Target, a DUF2934 domain-containing protein from Alphaproteobacteria: MSKVIEDAKQALAHLKAGGYSLGAEWEHAHALCQDHEGEQIHDRIHALCHRIEGDIGNAAYWDRRGNQRSPEIPFEEEAALLEAQL

Starting nanobody: QVQLVESGGGLVQAGGSLRLSCAASGSISSTNLRGWYRQAPGKQRELVATITNTGSIIYADSVKGRFTISRDNAKNTVYLQMNSLKPEDTAVYYCRHVLLGLVNIIPYWGQGTQVTVSS

Structure prediction before any mutation:
Amino acid sequence: MSKVIEDAKQALAHLKAGGYSLGAEWEHAHALCQDHEGEQIHDRIHALCHRIEGDIGNAAYWDRRGNQRSPEIPFEEEAALLEAQL
Amino acid sequence: QVQLVESGGGLVQAGGSLRLSCAASGSISSTNLRGWYRQAPGKQRELVATITNTGSIIYADSVKGRFTISRDNAKNTVYLQMNSLKPEDTAVYYCRHVLLGLVNIIPYWGQGTQVTVSS
């Protein structure tokens, strides 16, 4: 449980550091979420990764896995709300 | 439903200060993001500052060190202290409130308050 939370915080920090765009920071965040598939917070962060990528189909898949409707807010707000859930 | 009441805008000379307030009423979840965006004539609405229920804060680079966001949970109010104001800060400032429901994200906007910074 502690690792799940720490890795989620790190994934969100990576996305912020990468300016919510594709690149090395995005790759790190995405990999962290892949390590915790099935954990709701990670599945929601995973969906955010695919929204940033522009892969709407994959984003919707991970939204469903994370028990949420697809958010329609700026990435930085979505990330801040995800952090607030930790 | 959430209702937002903004106050504190107005006309001020460059170098001056203003304090914006945004009171929220109605049903409010424990997980939320509150803040301010602004829109100058001919420009897109841009983030100024946000604060979450856990105290995490974001500032736009253009306002860091000059603006301070804070919240008073007892009054369900968020504040933006704007110091060292510049003419380029002139804009309509919109209160932003984003609620996390069980499966939904529910965004709200205030009606906007004009801030005008004269030289």

The site is a helical stretch of the target from Glu76 to Gln85, with the preceding loop from Asn67 to Pro74 and nearby Arg44. It mixes acidic side chains with nonpolar ones such as Ile73, Ala80, Leu81 and Ala84. The nanobody meets it with all three binding loops (CDRs) and the framework residue Tyr37. Residues are numbered sequentially along each chain, not by an antibody scheme.

Every structure and binding outcome here comes from computation, not experiment. Each mutant is compared with the parent sequence, the best design up to that point.

What does T31V do in CDR1?

Prediction: The swap is predicted to impair binding severely. The binder's Thr31 only grazes target Leu81, Ala84 and Gln85, and valine makes no lasting contact. Binder Val98 and Ile105 also lose Leu81, while Leu100 picks it up. This suggests a shift in CDR3 packing, though the local contacts do not explain so large a loss.

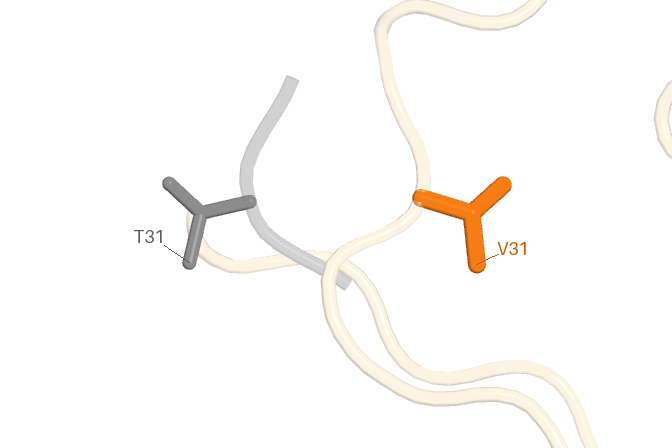
T31V, with the old binder laid onto the new pose and no target residue near enough to draw; close-ups show old side chains in gray, new ones in orange and target residues in blue. Throughout, dashed lines are the polar contacts of just the one model drawn; the discussion ignores those that don't recur across predictions.

How do T54V in CDR2 and I105D in CDR3 fare together?

Prediction: Modelled binding is greatly impaired, and the complex cannot be placed reliably. In the parent sequence, Thr54 rests on target Ala84, and Ile105 on target Pro71, Ile73 and Leu81. Burying a charged aspartate in that nonpolar patch is probably costly, but the two swaps cannot be judged separately.

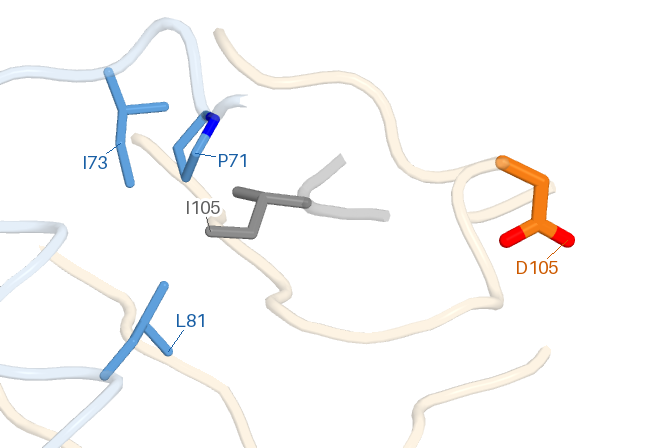
I105D laid onto the earlier pose, beside target Pro71, Ile73 and Leu81.

What happens with L33S in CDR1?

Prediction: A large impairment of binding is expected, with no dependable pose. The binder's Leu33 lies against target Glu77 and Leu81. Serine is small and polar, and presumably leaves that part of the helix uncovered.

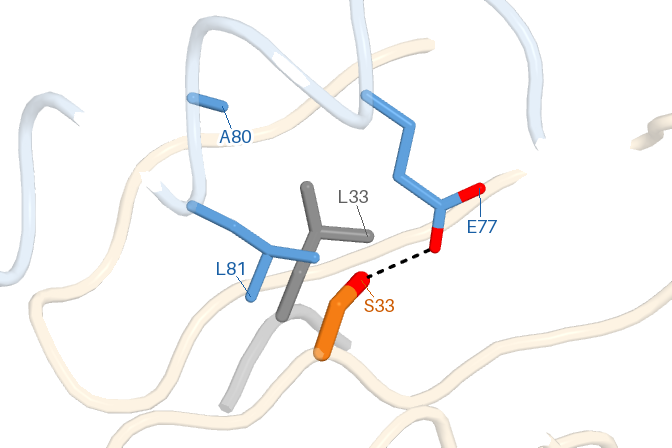
L33S with target Glu77, Ala80 and Leu81.

And with L33V at the same position?

Prediction: This too is predicted to impair binding greatly. Valine touches target Ala80 and Leu81 but no longer packs on Glu77. Binder Arg96 gains packing against Glu77, while Val98 loses Leu81. Being nonpolar seems insufficient here, and leucine's length may matter.

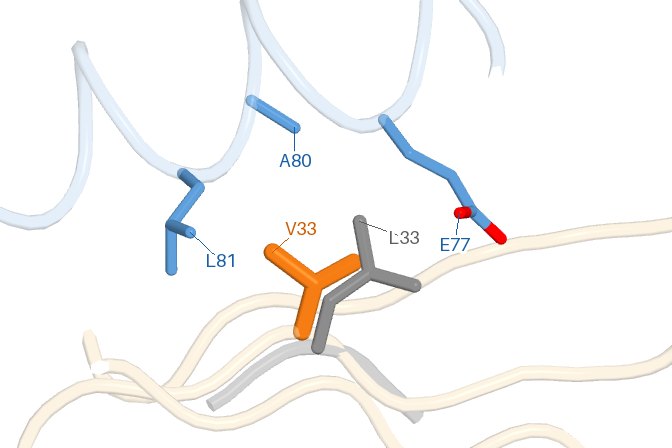
L33V with target Glu77, Ala80 and Leu81.

What is the effect of R96Q in CDR3?

Prediction: Computed binding is badly impaired, and the mutant has no convincing pose. The binder's Arg96 forms a salt bridge with target Glu77. Glutamine can donate hydrogen bonds, but it is shorter and neutral, so the lost charge pairing is a likely cause.

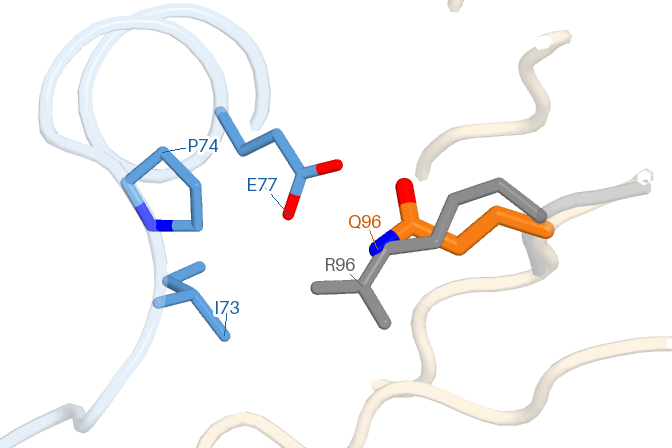
R96Q laid onto the earlier pose, near target Ile73, Pro74 and Glu77.

What follows from pairing S56T in CDR2 with V103Y in CDR3?

Prediction: The pair is predicted to impair binding sharply. Binder Ser56 hydrogen-bonds to target Glu83, whereas threonine only brushes it in this mutant. Tyr103 keeps both of valine's contacts, packing on target Asn67 and a backbone-to-backbone hydrogen bond with Arg69. The larger ring thus adds no new partner, but neither swap can be blamed alone.

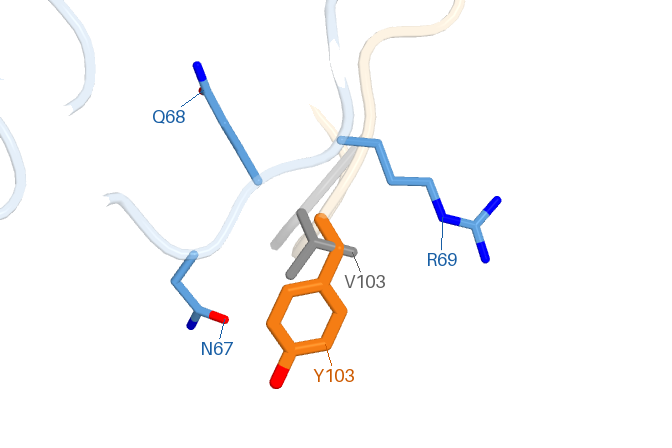
V103Y with target Asn67, Gln68 and Arg69.

How does S56K change things?

Prediction: It strongly impairs modelled binding and leaves the pose uncertain. A lysine facing target Glu83 looks attractive by charge. However, the binder's Ser56 makes its hydrogen bond at short range, and a long, flexible side chain may not fit the same space.

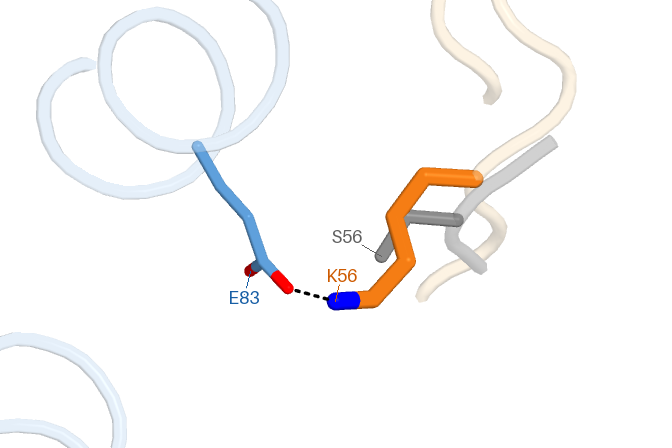
S56K with target Glu83.

What about T54Y?

Prediction: Binding is expected to be heavily impaired, and no reliable arrangement of the complex emerges. The binder's Thr54 sits against target Ala84, near the end of the helix. An aromatic ring may be too bulky for so close an approach.

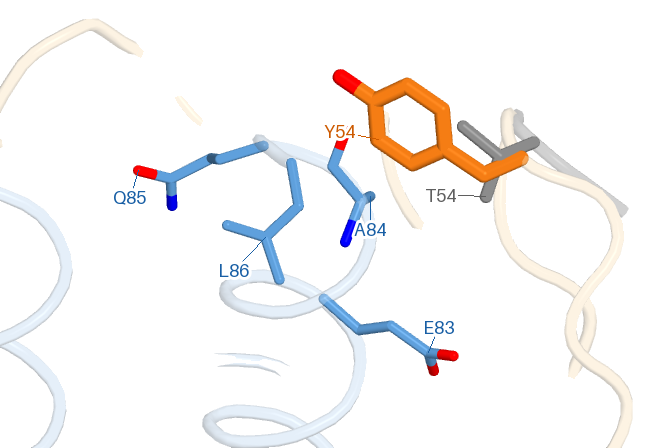
T54Y laid onto the earlier pose, beside target Glu83, Ala84, Gln85 and Leu86.

What comes of T52G in CDR2 together with R96Y?

Prediction: These swaps are predicted to impair binding drastically, without a trustworthy pose. Glycine removes the binder side chain that packs on target Ala80, and tyrosine removes the charge that pairs with target Glu77. Either could be responsible, although R96Q already suggests that the arginine is hard to replace.

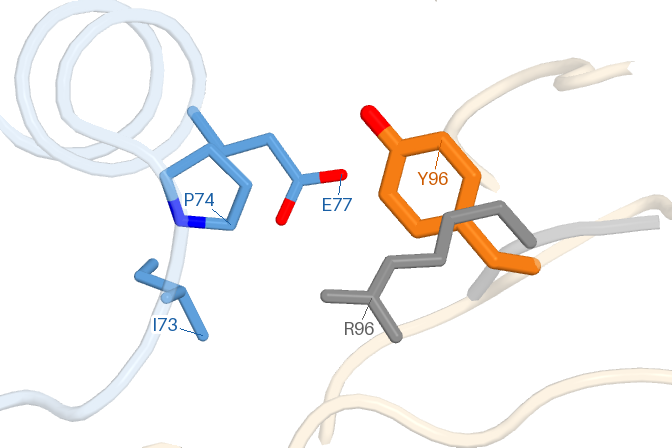
R96Y laid onto the earlier pose, near target Ile73, Pro74 and Glu77.

How does the binder respond to L100N in CDR3?

Prediction: Its computed binding is severely impaired. Leu100 leans on target Gln85, while the more polar asparagine finds no stable partner. Binder Tyr37 also stops packing against target Glu77, so the effect seems to spread beyond the swapped residue.

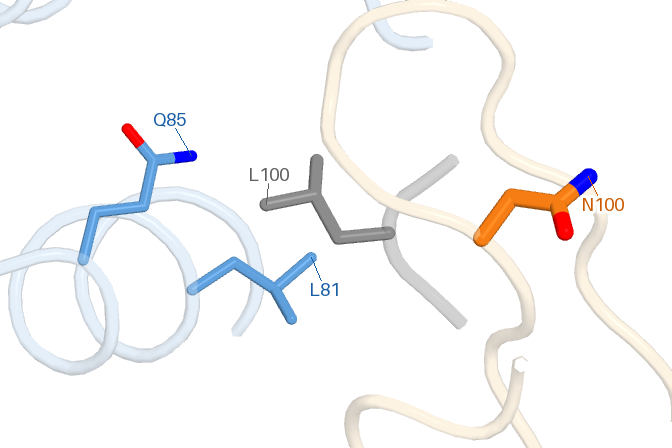
L100N with target Leu81 and Gln85.

What does I105L do?

Prediction: The swap is predicted to impair binding greatly, and the pose becomes unreliable. The binder's Ile105 fits against target Pro71, Ile73 and Leu81. Leucine has the same size and similar chemistry but branches one carbon farther from the backbone, which suggests that this patch is sensitive to shape.

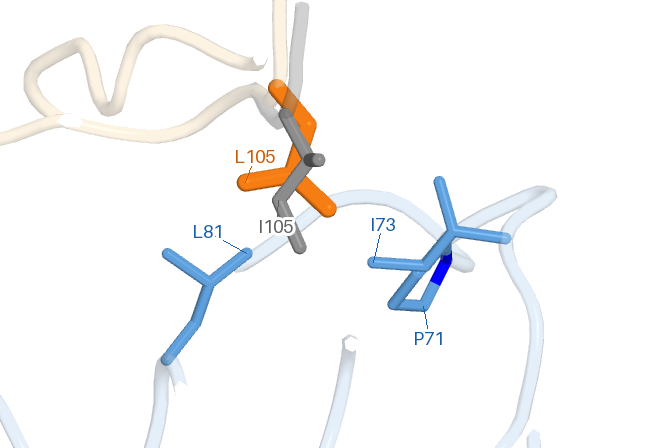
I105L with target Pro71, Ile73 and Leu81.

What is the result of N53P with T54R, both in CDR2?

Prediction: Modelled binding is strongly impaired, with no well-defined complex. Binder Asn53 skims target Ala84 and Thr54 packs against it. Proline could distort the loop, and arginine puts a long, charged chain opposite a small nonpolar residue. Their effects cannot be separated.

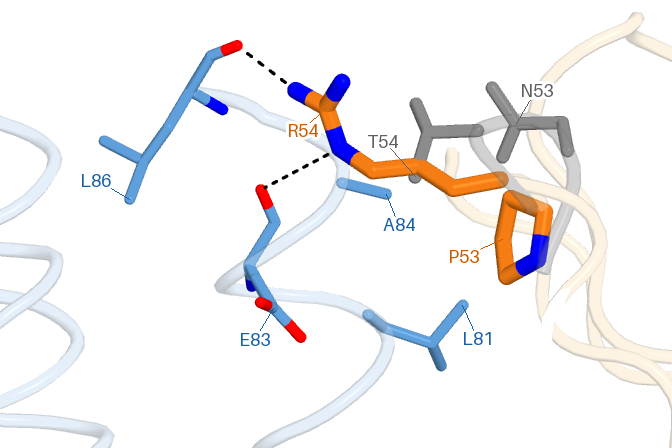
N53P and T54R with target Leu81, Glu83, Ala84 and Leu86.

How do L33I and L100Q work together?

Prediction: They are predicted to impair binding, though less drastically than the preceding mutants. Ile33 keeps target Glu77 and Leu81 and adds Ala80. Gln100 packs on target Leu81 and hydrogen-bonds to Gln85, and binder Val98 gains Ile73. Elsewhere, binder Tyr37 loses its packing on Glu77, Thr52 loses Ala80, and Ser56 loses its bond to Glu83. The local gains apparently fail to offset those losses.

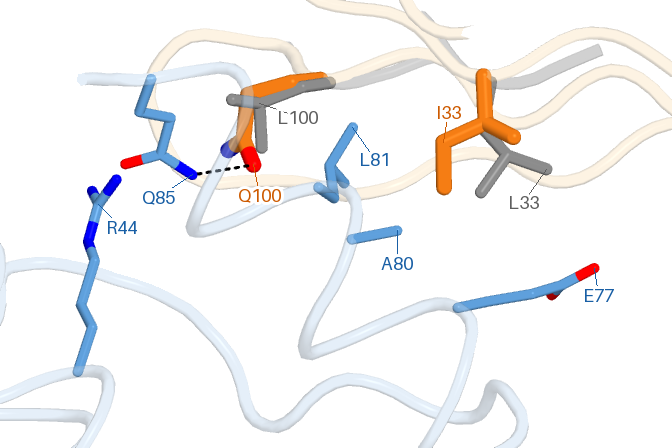
L33I and L100Q with target Arg44, Glu77, Ala80, Leu81 and Gln85.

What happens when S56T is combined with I105V?

Prediction: This combination is predicted to improve binding, and it becomes the parent sequence. Thr56 preserves the hydrogen bond to target Glu83. Val105 gives up target Leu81 but holds Pro71 and Ile73, and binder Val98 now reaches Ile73 too. Valine keeps isoleucine's branch next to the backbone, and its smaller size may let CDR3 settle differently. Neither swap earns the credit alone, but threonine is evidently tolerated at position 56 in this setting.

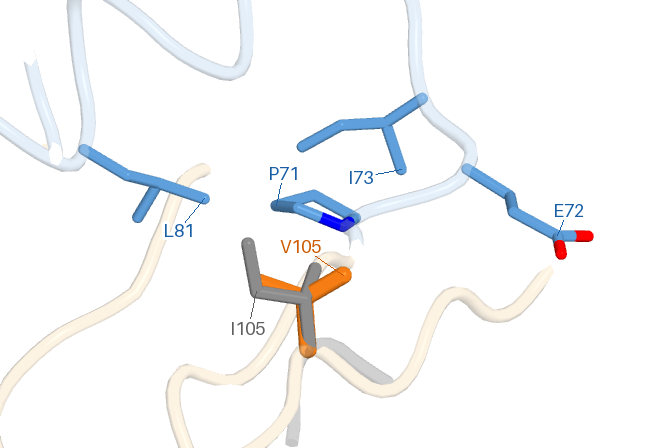
I105V with target Pro71, Glu72, Ile73 and Leu81.

On that parent sequence, what do T31I and T54I do?

Prediction: Binding is expected to improve, and both swaps are carried forward. Ile31 packs on target Ala84 and Gln85, which threonine only grazed. Ile54 keeps target Ala84 and adds Glu83, although binder Ile58 loses a contact with Glu76. The isoleucines plausibly cover the helix end better, and the extra carbon may supply reach that Val31 lacked. Their individual shares are unknown.

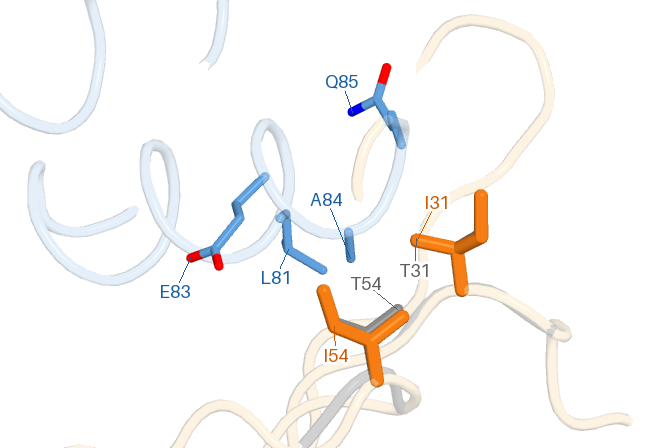
T31I and T54I with target Leu81, Glu83, Ala84 and Gln85.

What is the effect of I54L with T56I?

Prediction: Computed binding is greatly impaired, and no credible pose remains. Leucine moves the branch of the binder side chain lying on target Glu83 and Ala84. Isoleucine at position 56 removes the hydroxyl that can hydrogen-bond to Glu83. Either or both might account for the loss.

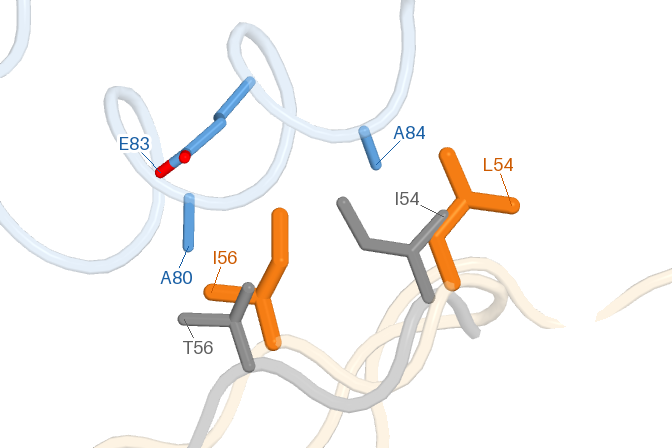
I54L and T56I with target Ala80, Glu83 and Ala84.

How does N104V in CDR3 fare?

Prediction: It is predicted to impair binding, so the binder keeps Asn104. Both asparagine and valine make only glancing contact with target Arg69, and binder Pro107 gains packing on target Ile73. These contacts do not explain the decline.

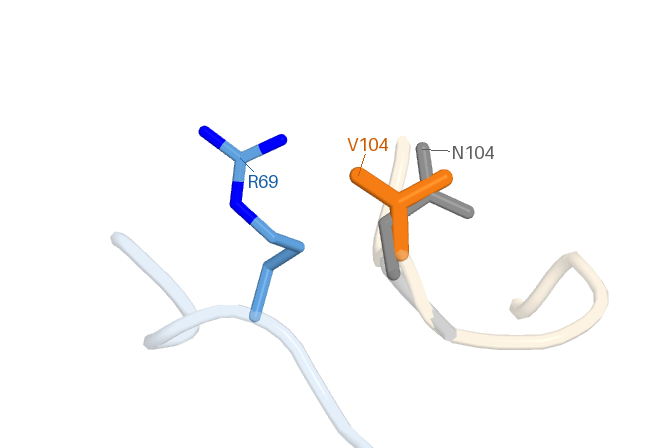
N104V with target Arg69.

What does R34M do in CDR1?

Prediction: The swap improves modelled binding and joins the parent sequence. Neither arginine nor methionine makes a lasting contact with the target. Yet binder Ile58 regains target Glu76, and Leu102 forms a backbone hydrogen bond to target Arg44. The benefit is presumably indirect, perhaps through the way the loops are supported.

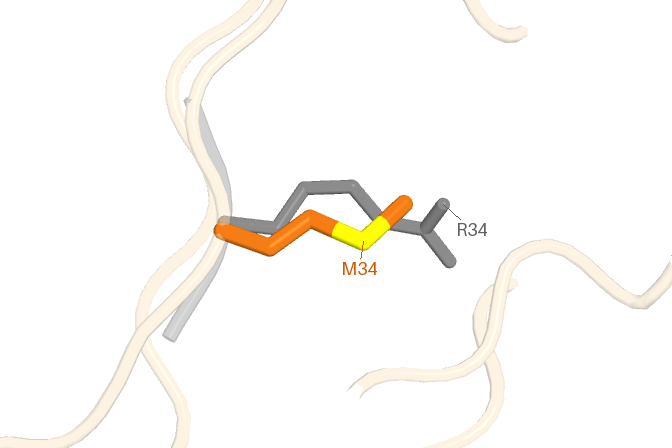
R34M, with no target residue close enough to be drawn.

The best design carries T31I, R34M, T54I, S56T and I105V. Its interface is modelled with confidence, and it is predicted to bind far better than the starting nanobody.

Final sequence: QVQLVESGGGLVQAGGSLRLSCAASGSISSINLMGWYRQAPGKQRELVATITNIGTIIYADSVKGRFTISRDNAKNTVYLQMNSLKPEDTAVYYCRHVLLGLVNVIPYWGQGTQVTVSS

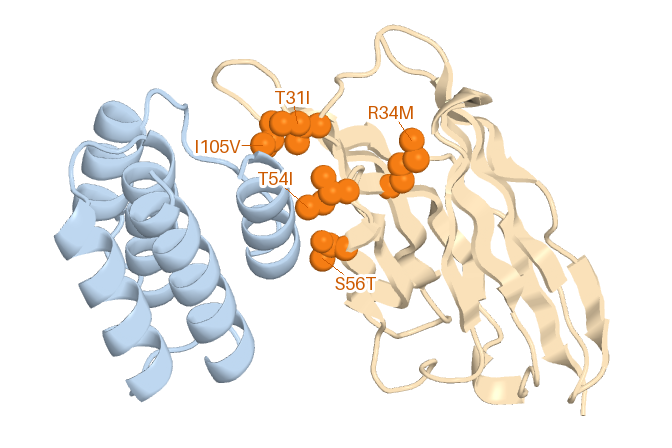
The whole final complex, with the target in pale blue, the binder in pale orange and side chains that differ from the start as orange spheres.

What does this target want from a binder?

The predictions favor close nonpolar packing along the helix, with precise polar partners for its glutamates. Target Glu77 takes a salt bridge from binder Arg96 and a hydrogen bond from Tyr37. Target Glu83 suits a small hydroxyl side chain at binder position 56. Between them, binder Leu33 covers Glu77 and Leu81, and Thr52 covers Ala80. At the helix end, the favored set is isoleucine at binder positions 31 and 54, with leucine at 100.

On the target's loop, the predictions favor compact branched side chains: binder Val105 on Pro71 and Ile73, Val98 bridging Ile73 and Leu81, and Val103 on Asn67 with a backbone bond to Arg69. Off the contact surface, they prefer methionine to arginine at binder position 34.

They argue against shortening binder Leu33, removing the charge of Arg96, or placing tyrosine at 54, lysine at 56 or asparagine at 100. Even mild swaps such as T31V, N104V and I105L are predicted to impair binding, so exact shape appears to matter as much as nonpolar character.